The starting design is a minibinder of 80 residues, folded into two helices joined by a loop. Its target is a MerR family transcriptional regulator from Hyphomicrobiales.

Target: MKLVSPGEAAANTNDIPNDAGEDLVRIGEMAKKYGVTLRTLRFYEDKGLLNPQRDGSTRLYTRRDRARLKLILLGRKVGFSLRDVKQMMDLYDPTGSNTKQLRLALDKSEKQLTRLQKQRALIEDAINELSGSMAAVRQMLAERSAPQASAAS

Starting design: PPPSGSDRARNRAIAGFAMAIIMGLLMLRDAIRSLERVQARADEMDDDEEEREKEKADKFLEENVKKIKALLRAARAPVQ

Structure prediction before any mutation:
């Protein structure tokens, strides 16, 4: 198994040359191959994340576009906004260490983790209240002279 | 022997508390589903709409947790 950081994955897409001919894929095959809708692919194009070639009215996706789509889907699965994904992909510097790109990714990851921790704390609070209430009801029912009633409630 | 009038009143109060627990479970599930729905439909929204929907779902969770706590406390009091 090969481990690739988000910054290295973004760098790889920017280094992929736009190939002619045999690497071009139409929108239908693109959607099928990556499990997305045609609407989603047009949406990413409108947002500047994909830049397919045109042959008349036909969109042709390059190898670079396919690599970029993989990164978009990864970032979206993690919970990053499309704006954040675009920023990470745009910050790639083939001549440098990519410290800015990595710092951005870290900052966005910390914000996402904080949001998830807040959600977790709220859910845990509710679960604790409910669990305590259920335990209280169980005790109240156990104090009755008819144990069979607890099975019915 | 049949339960006394005091026992019947207590049993009704316990049943009310149990119903409140069921309602609280549903409210928690609704809040969690709201969070999941935003994630599932994120690619059908622009970034500003997505941020608004995330904030709305987060607020819904917070509000539902407050309501669950209030509901359970109110329903428990008659049993104590």
């Amino acid at each position: 198994m090969k481990l690739v950081s988000p910054g290295e994955a973004a760098a790889n897409t920017n280094d992929i040359p736009n190939d002619a001919g045999e690497d071009l894929v139409r929108i239908g095959e693109m959607a099928k191959k990556y499990g997305v809708t045609l609407r989603t692919l047009r949406f990413y194009e409108d947002k500047g994340l994909l830049n397919p070639q045109r042959d008349g009215s036909t969109r042709l996706y390059t190898r670079r576009d396919r690599a970029r789509l993989k990164l978009i889907l990864l970032g979206r699965k993690v919970g990053f906004s499309l704006r954040d994904v675009k920023q990470m992909m745009d910050l790639y510097d083939p001549t440098g260490s990519n410290t800015k790109q990595l710092r951005l990714a870290l900052d966005k990851s910390e914000k996402q983790l904080t949001r998830l921790q807040k959600q977790r704390a709220l859910i845990e609070d509710a679960i604790n209240e409910l669990s305590g209430s259920m335990a209280a009801v169980r005790q109240m029912l156990a104090e009755r002279s008819a144990p069979q009633a607890s099975a019915a409630s | 022997p049949p339960p006394s009038g005091s026992d019947r009143a207590r049993n009704r109060a316990i049943a009310g508390f149990a119903m409140a627990i069921i309602m609280g479970l549903l409210m928690l599930r609704d809040a969690i589903r709201s969070l999941e729905r935003v994630q599932a439909r994120a690619d059908e929204m622009d970034d500003d709409e997505e941020e608004r929907e995330k904030e709305k779902a987060d607020k819904f969770l917070e509000e539902n947790v407050k309501k669950i706590k209030a509901l359970l406390r109110a329903a428990r009091a008659p049993v104590q």

Both binder helices lie along a long target helix, with mostly nonpolar side chains covering the stretch from target Q119 to M140. Around the binder's loop and the start of its second helix, acidic residues pair with target R76, R83 and R115.

Every structure and every change in binding here comes from computation, not measurement. Each round mutates the best design so far, called the reference, and is compared with it. Residues belong to the binder unless marked as the target's.

## Round 1

Does F17→Q/E44→R weaken or strengthen the predicted association with the target?

It does neither. F17, in the first helix, lies against target S133, V137 and M140, whereas glutamine keeps only V137, and V79 also loses target M140. In the loop, arginine puts a positive charge near target R39, which E44 only grazed. Both changes look unfavorable, so the contacts don't explain the tolerance. The starting design remains the reference.

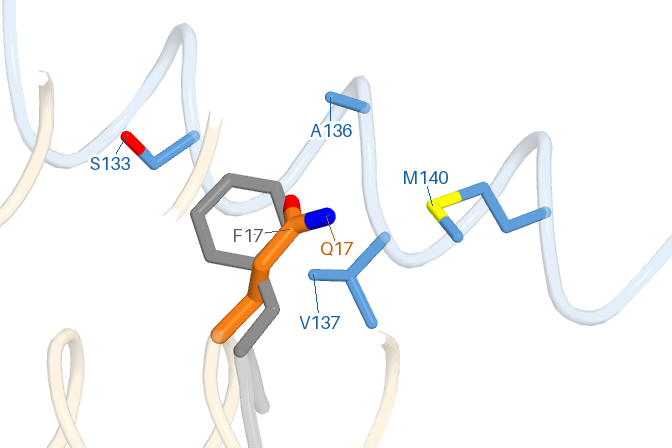
F17→Q beside target S133, V137 and M140, with the old side chain in gray, the new one in orange and target residues in blue. Throughout, dashed lines are the polar contacts of just the one model drawn; some don't hold up in repeat predictions, and the text doesn't count them.

## Round 2

Is predicted binding lost with S4→T/L25→I?

No, it's preserved. Position 4, near the binder's N-terminus, has no lasting contact with either side chain. In the first helix, isoleucine rests on target L130 as leucine did, a reasonable match between similarly sized nonpolar groups. Neither mutation is kept.

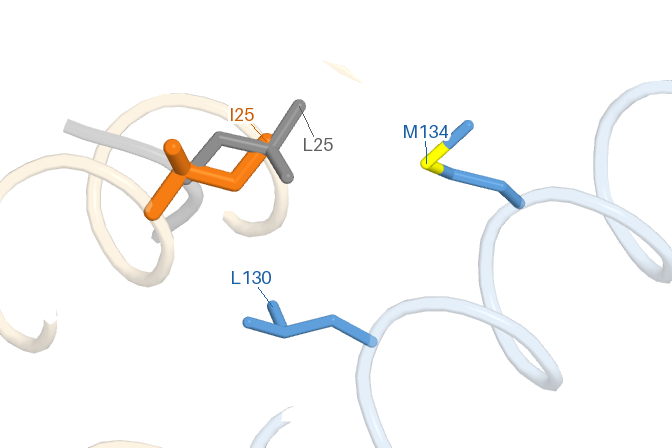
L25→I with target L130 and M134.

## Round 3

What's the predicted binding outcome of A42→E/E44→K?

No meaningful shift. In the loop, A42 hydrogen-bonds to target R76 through its backbone. Glutamate instead leans on that arginine and hydrogen-bonds to target Y44, while Q39 loses its bond to the target R76 backbone. K44 still only brushes target R39. Gains and losses may cancel, and the reference stands.

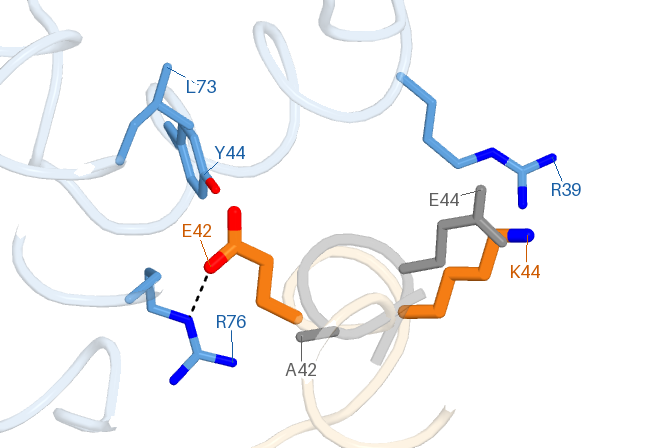
A42→E and E44→K among target R39, Y44 and R76.

## Round 4

Would E44→W/L61→W be worth keeping for binding purposes?

No, predicted binding declines sharply. L61, in the second helix, nestles against target Q119, L122 and I123, while E44 is peripheral. The variant has no reliable placement on the target, so its contacts are unknown. Tryptophan may be too bulky for the leucine's site, though the mutations aren't tested separately.

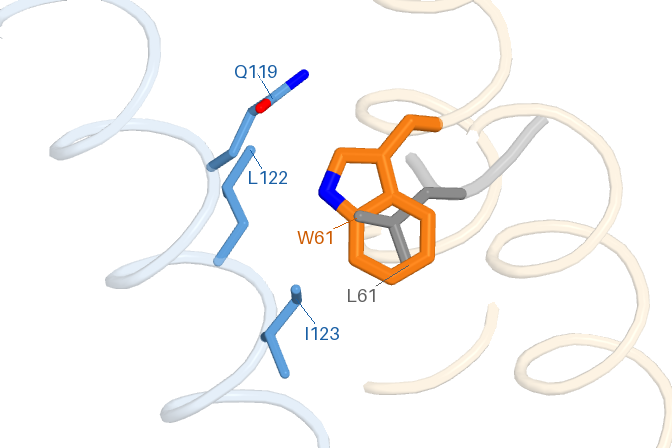
L61→W with target Q119, L122 and I123.

## Round 5

Is A9→E/I22→P predicted to strengthen or weaken binding?

Neither; it stays about the same. Both positions are in the first helix and make no consistent target contact before or after, although V79 slips off target M140. Proline usually disrupts helices, so its apparent tolerance deserves caution. The reference is unchanged.

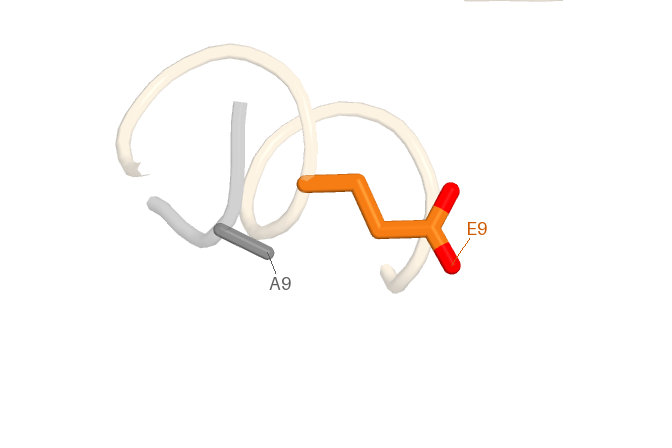
A9→E, with the old binder laid onto the new pose and no target residue near enough to draw.

## Round 6

Does I21→K/L72→R hold on to the target more tightly in the model?

Seemingly not; its modelled grip loosens. I21 in the first helix covers target S133 and M134, and L72 in the second covers target E129, L130 and S133. Lysine keeps only M134, and arginine swaps its predecessor's packing for a salt bridge with E129. F17 also loses target S133, while I14 gains target R144. The new charge pair probably cannot repay the lost nonpolar packing, and the variant is dropped.

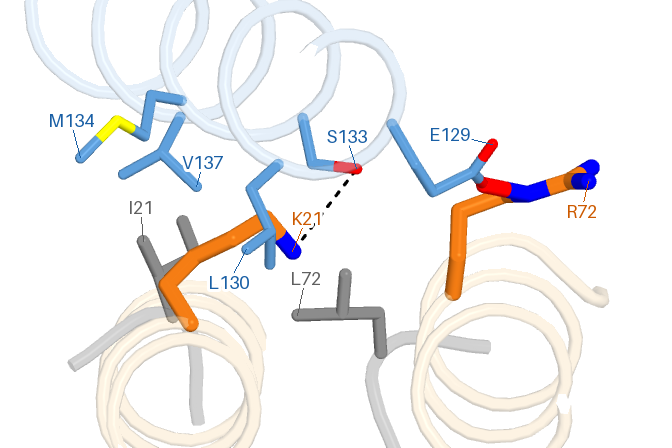
I21→K and L72→R near target E129, L130, S133 and M134.

## Round 7

Does F17→Y/K54→T weaken or strengthen the computed association?

It weakens it. Tyrosine keeps the phenylalanine's contacts and adds a hydrogen bond to target S133. In the second helix, threonine still touches target R115 but loses lysine's hydrogen bond to the backbone of target G79. That lost reach is the likelier cause, though tyrosine isn't cleared. Both mutations are discarded.

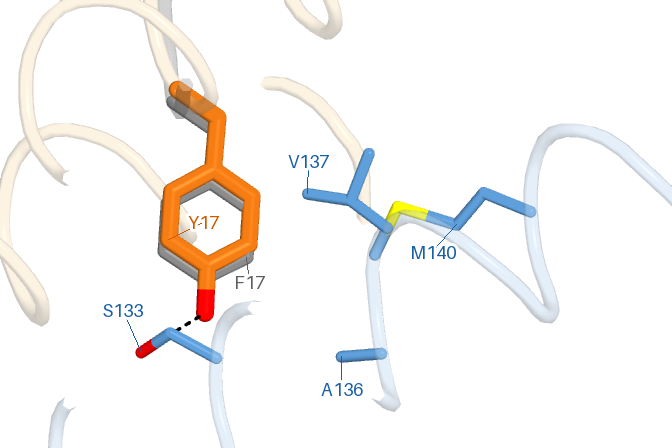
F17→Y with target S133, V137 and M140.

## Round 8

Is modelled binding lost with E62→Q/K69→E?

Yes, it declines. K69, in the second helix, lies against target D125 and E129 and forms a salt bridge with D125. Glutamate puts a negative charge beside both acids, making repulsion a plausible explanation. Position 62 skims target L122 either way. Elsewhere, I14 gains target L141 and V79 loses target M140. The reference stays.

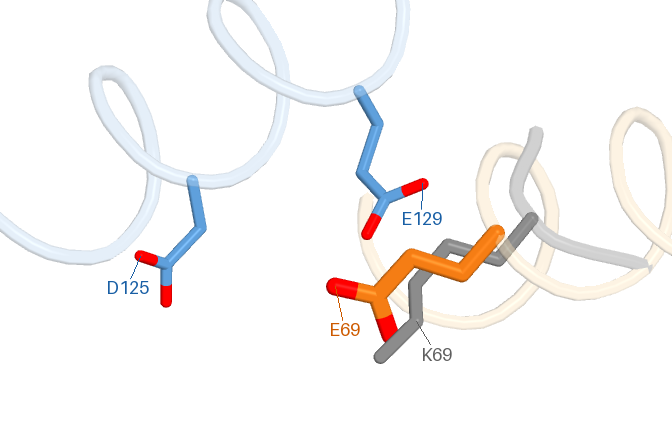
K69→E beside target D125 and E129.

## Round 9

What's the expected binding outcome of R10→L/D46→N?

No real change. R10, early in the first helix, has only glancing contact with target M140 and E143, and leucine settles against target R144 instead. Loop position 46 stays out of contact. These edge positions appear to matter little, and neither mutation is retained.

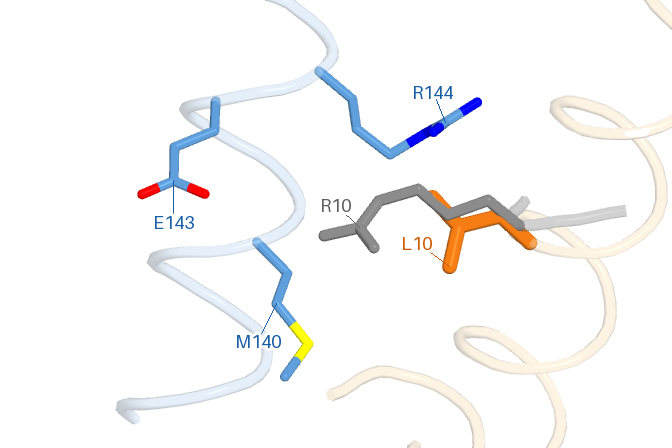
R10→L near target M140, E143 and R144.

## Round 10

If L35→F/K54→Y were adopted, would binding be expected to benefit?

No, predicted binding falls steeply, so the pair is rejected. In the reference, L35 in the first helix rests on target Q119, and K54 bonds to the target G79 backbone beside target R115. No dependable pose emerges for the variant. The rings may crowd this region, and losing lysine may hurt as it seemed to in round 7.

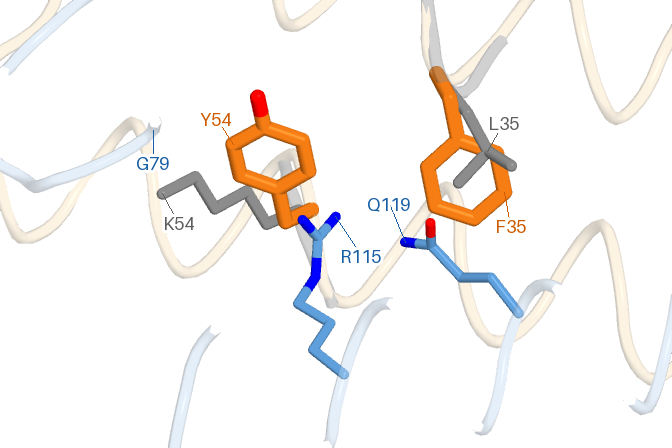
L35→F and K54→Y near target G79, R115 and Q119, with the variant laid onto the earlier design's pose.

## Round 11

Is E44→N/K69→A predicted to strengthen or weaken binding?

Neither; predicted binding holds level. Alanine gives up the salt bridge to target D125 but still touches target E129. Meanwhile N44 hydrogen-bonds to target R39, and E62 settles onto target L122. Alongside round 8, this suggests that avoiding negative charge at 69 matters more than keeping the bridge, although the new contacts may compensate. Nothing is carried forward.

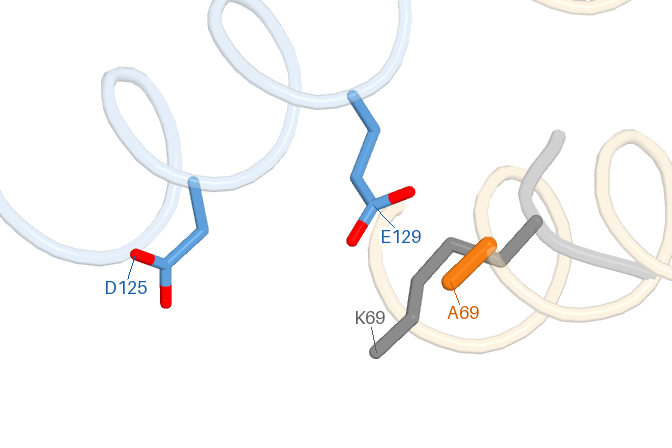
K69→A with target D125 and E129.

## Round 12

Does L25→I/R76→Y hold the target more tightly in the model?

Seemingly not; its modelled grip stays similar. I25 again meets target L130. The binder's R76, late in the second helix, hardly reaches target A136, whereas tyrosine lies against target M140. Aromatic rings suit methionine, but this contact brings no evident gain here, and the reference stands.

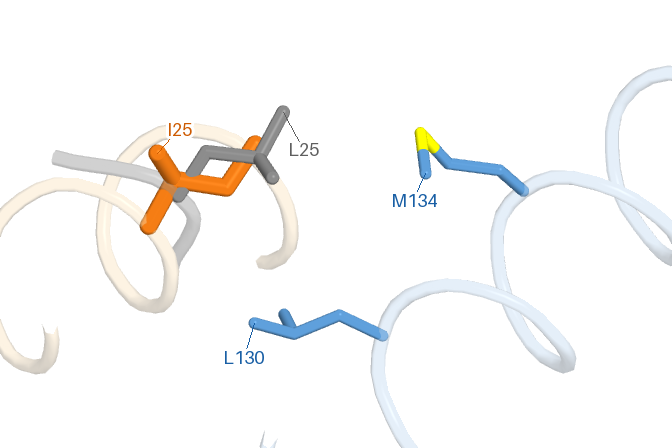
L25→I beside target L130 and M134.

## Round 13

Does E50→K/L72→Y weaken or strengthen the predicted association?

It weakens it greatly, and the variant is set aside. E50, in the second helix, forms a salt bridge with target R76, which lysine would be expected to repel. Tyrosine brings a larger, partly polar group to L72's site at target L130. With no trustworthy pose, either mutation or both could be responsible.

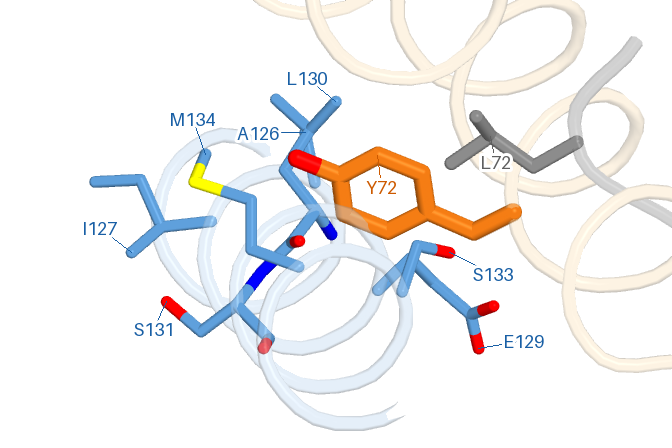
L72→Y near target E129, L130 and S133, with the variant laid onto the earlier design's pose.

## Round 14

Is predicted binding lost with A42→K/R76→Y?

No, it's gained. K42 keeps the backbone hydrogen bond to target R76 and also packs against that residue, presumably through lysine's long hydrocarbon stem. Y76 again finds target M140. Q39 loses its bond to the target R76 backbone, but D47 gains packing on target S81 and L82 and a hydrogen bond to the latter's backbone.

Since Y76 brought no gain in round 12, a better-seated loop is a plausible explanation, though lysine isn't tested alone. This variant becomes the reference.

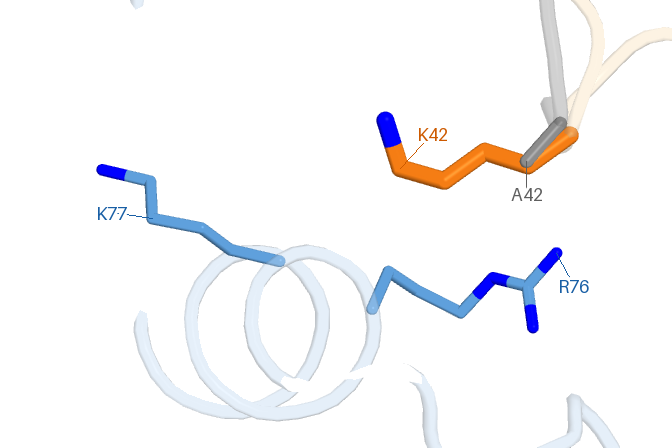
A42→K with target R76 and K77.

## Round 15

What's the computed binding outcome of F17→D/L72→Y?

A large reduction, with no convincing pose. Aspartate would bring a charge to the largely nonpolar patch at target V137 and M140, where neutral glutamine was tolerated. Tyrosine again replaces L72 at target L130. Its presence in two steep declines makes it suspect, but each time it has a questionable partner. The reference stays.

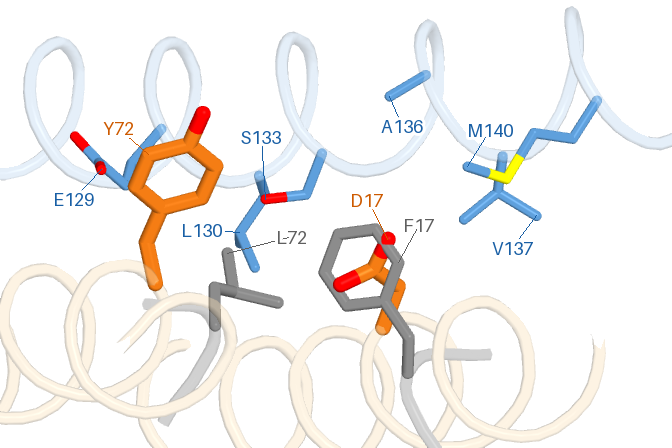
F17→D and L72→Y along target E129, L130, S133, V137 and M140.

## Round 16

Would L25→I/L26→I be worth keeping for binding purposes?

Yes, predicted binding improves, making this the new reference. L25 now touches target L130 and M134, and isoleucine keeps only L130. Position 26 has no lasting contact either way, but farther along the first helix I32 gains target I123.

I25 made little difference in rounds 2 and 12, so the pair may subtly reseat the helix in this background. The contacts at the mutated positions don't explain the gain.

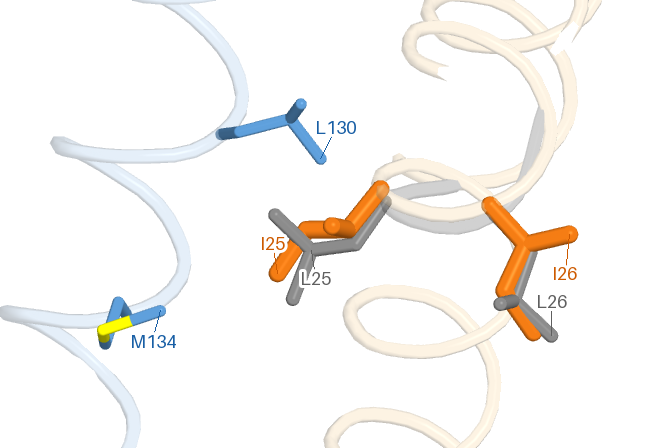
L25→I and L26→I, with target L130 and M134.

## Round 17

Is P1→G/K42→A predicted to strengthen or weaken binding?

It is predicted to weaken it. Alanine barely reaches target R76, losing lysine's packing and backbone hydrogen bond, and D47 no longer packs against target L82. Position 1 stays clear of the target, so this partial reversal of round 14 supports the idea that K42 helps seat the loop. The reference keeps its lysine and proline.

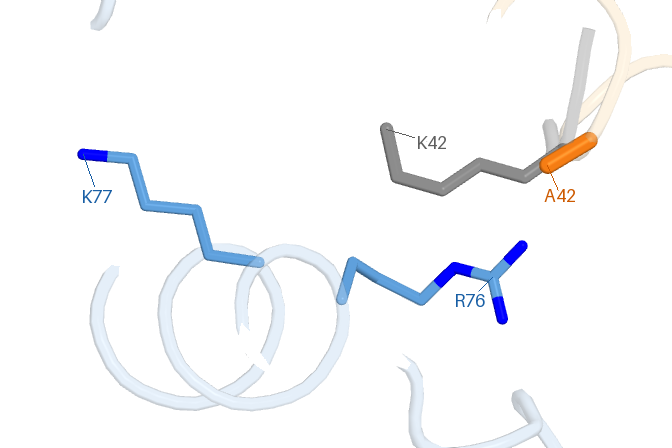
K42→A beside target R76 and K77.

## Round 18

Does M23→Q/L35→I hold the target more tightly in the model?

Seemingly not; the modelled grip is much the same. Position 23 in the first helix stays out of contact, and isoleucine takes over leucine's place on target Q119, probably because their sizes match. K69 loses some packing on target D125. Neither mutation is adopted.

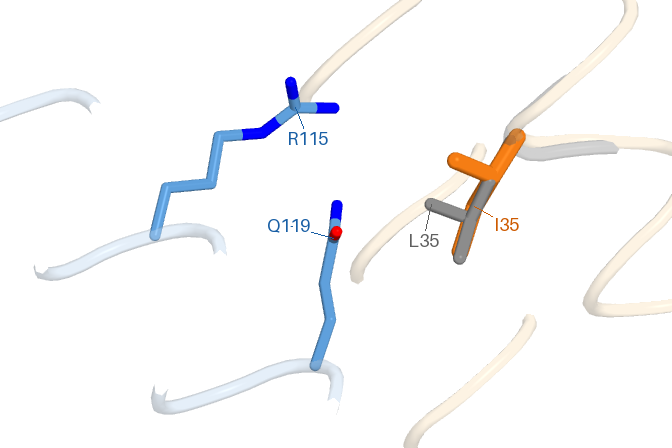
L35→I with target R115 and Q119.

## Round 19

Does S4→T/V79→A weaken or strengthen the predicted association?

It does neither. Position 4 again makes no consistent contact. At the end of the second helix, alanine still touches target M140, suggesting that valine's extra bulk is dispensable. The reference stands.

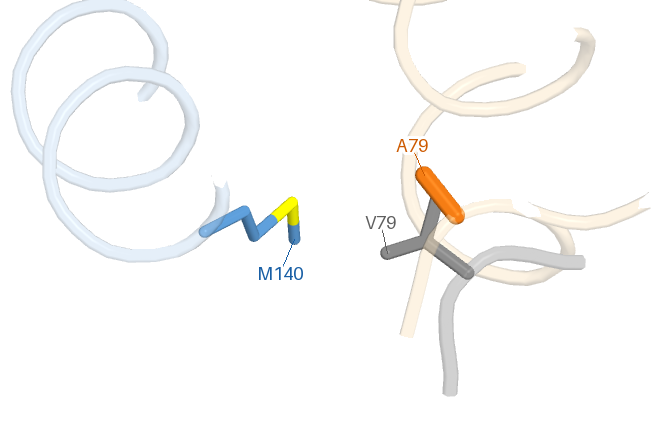
V79→A beside target M140.

## The final design

The best design is the round 16 variant, carrying L25→I/L26→I/A42→K/R76→Y. It is predicted to bind far better than the starting design, with a confidently modelled interface.

Final design: PPPSGSDRARNRAIAGFAMAIIMGIIMLRDAIRSLERVQARKDEMDDDEEEREKEKADKFLEENVKKIKALLRAAYAPVQ

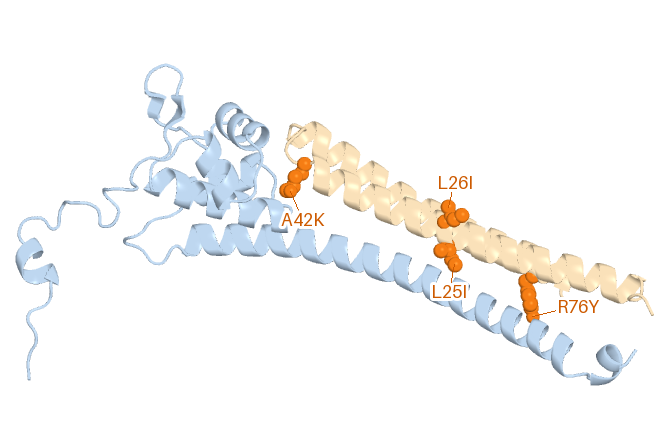
The whole final complex, with the target in pale blue, the binder in pale orange and side chains that differ from the start as orange spheres.

## What this target wants

The predictions favor a nonpolar face along the target's long helix. Aliphatic side chains at 21, 25, 32, 35, 61, 65, 68 and 72 cover it from target Q119 to V137, while I14, F17, Y76 and V79 gather around target M140.

Around the loop, they favor lysine at 42 against target R76 and at 54, where it reaches the target G79 backbone. D43, D47, E50 and D58 complement target R76, R83 and R115, although among these acids only E50 is ever mutated. Near target D125 and E129, position 69 accepts lysine or alanine.

The predictions argue against large rings at 35, 54, 61 and 72, charges at 17, 21 and 72, a positive charge at 50 and a negative one at 69. Because the mutations come in pairs, each of these warnings is an inference rather than an isolated effect.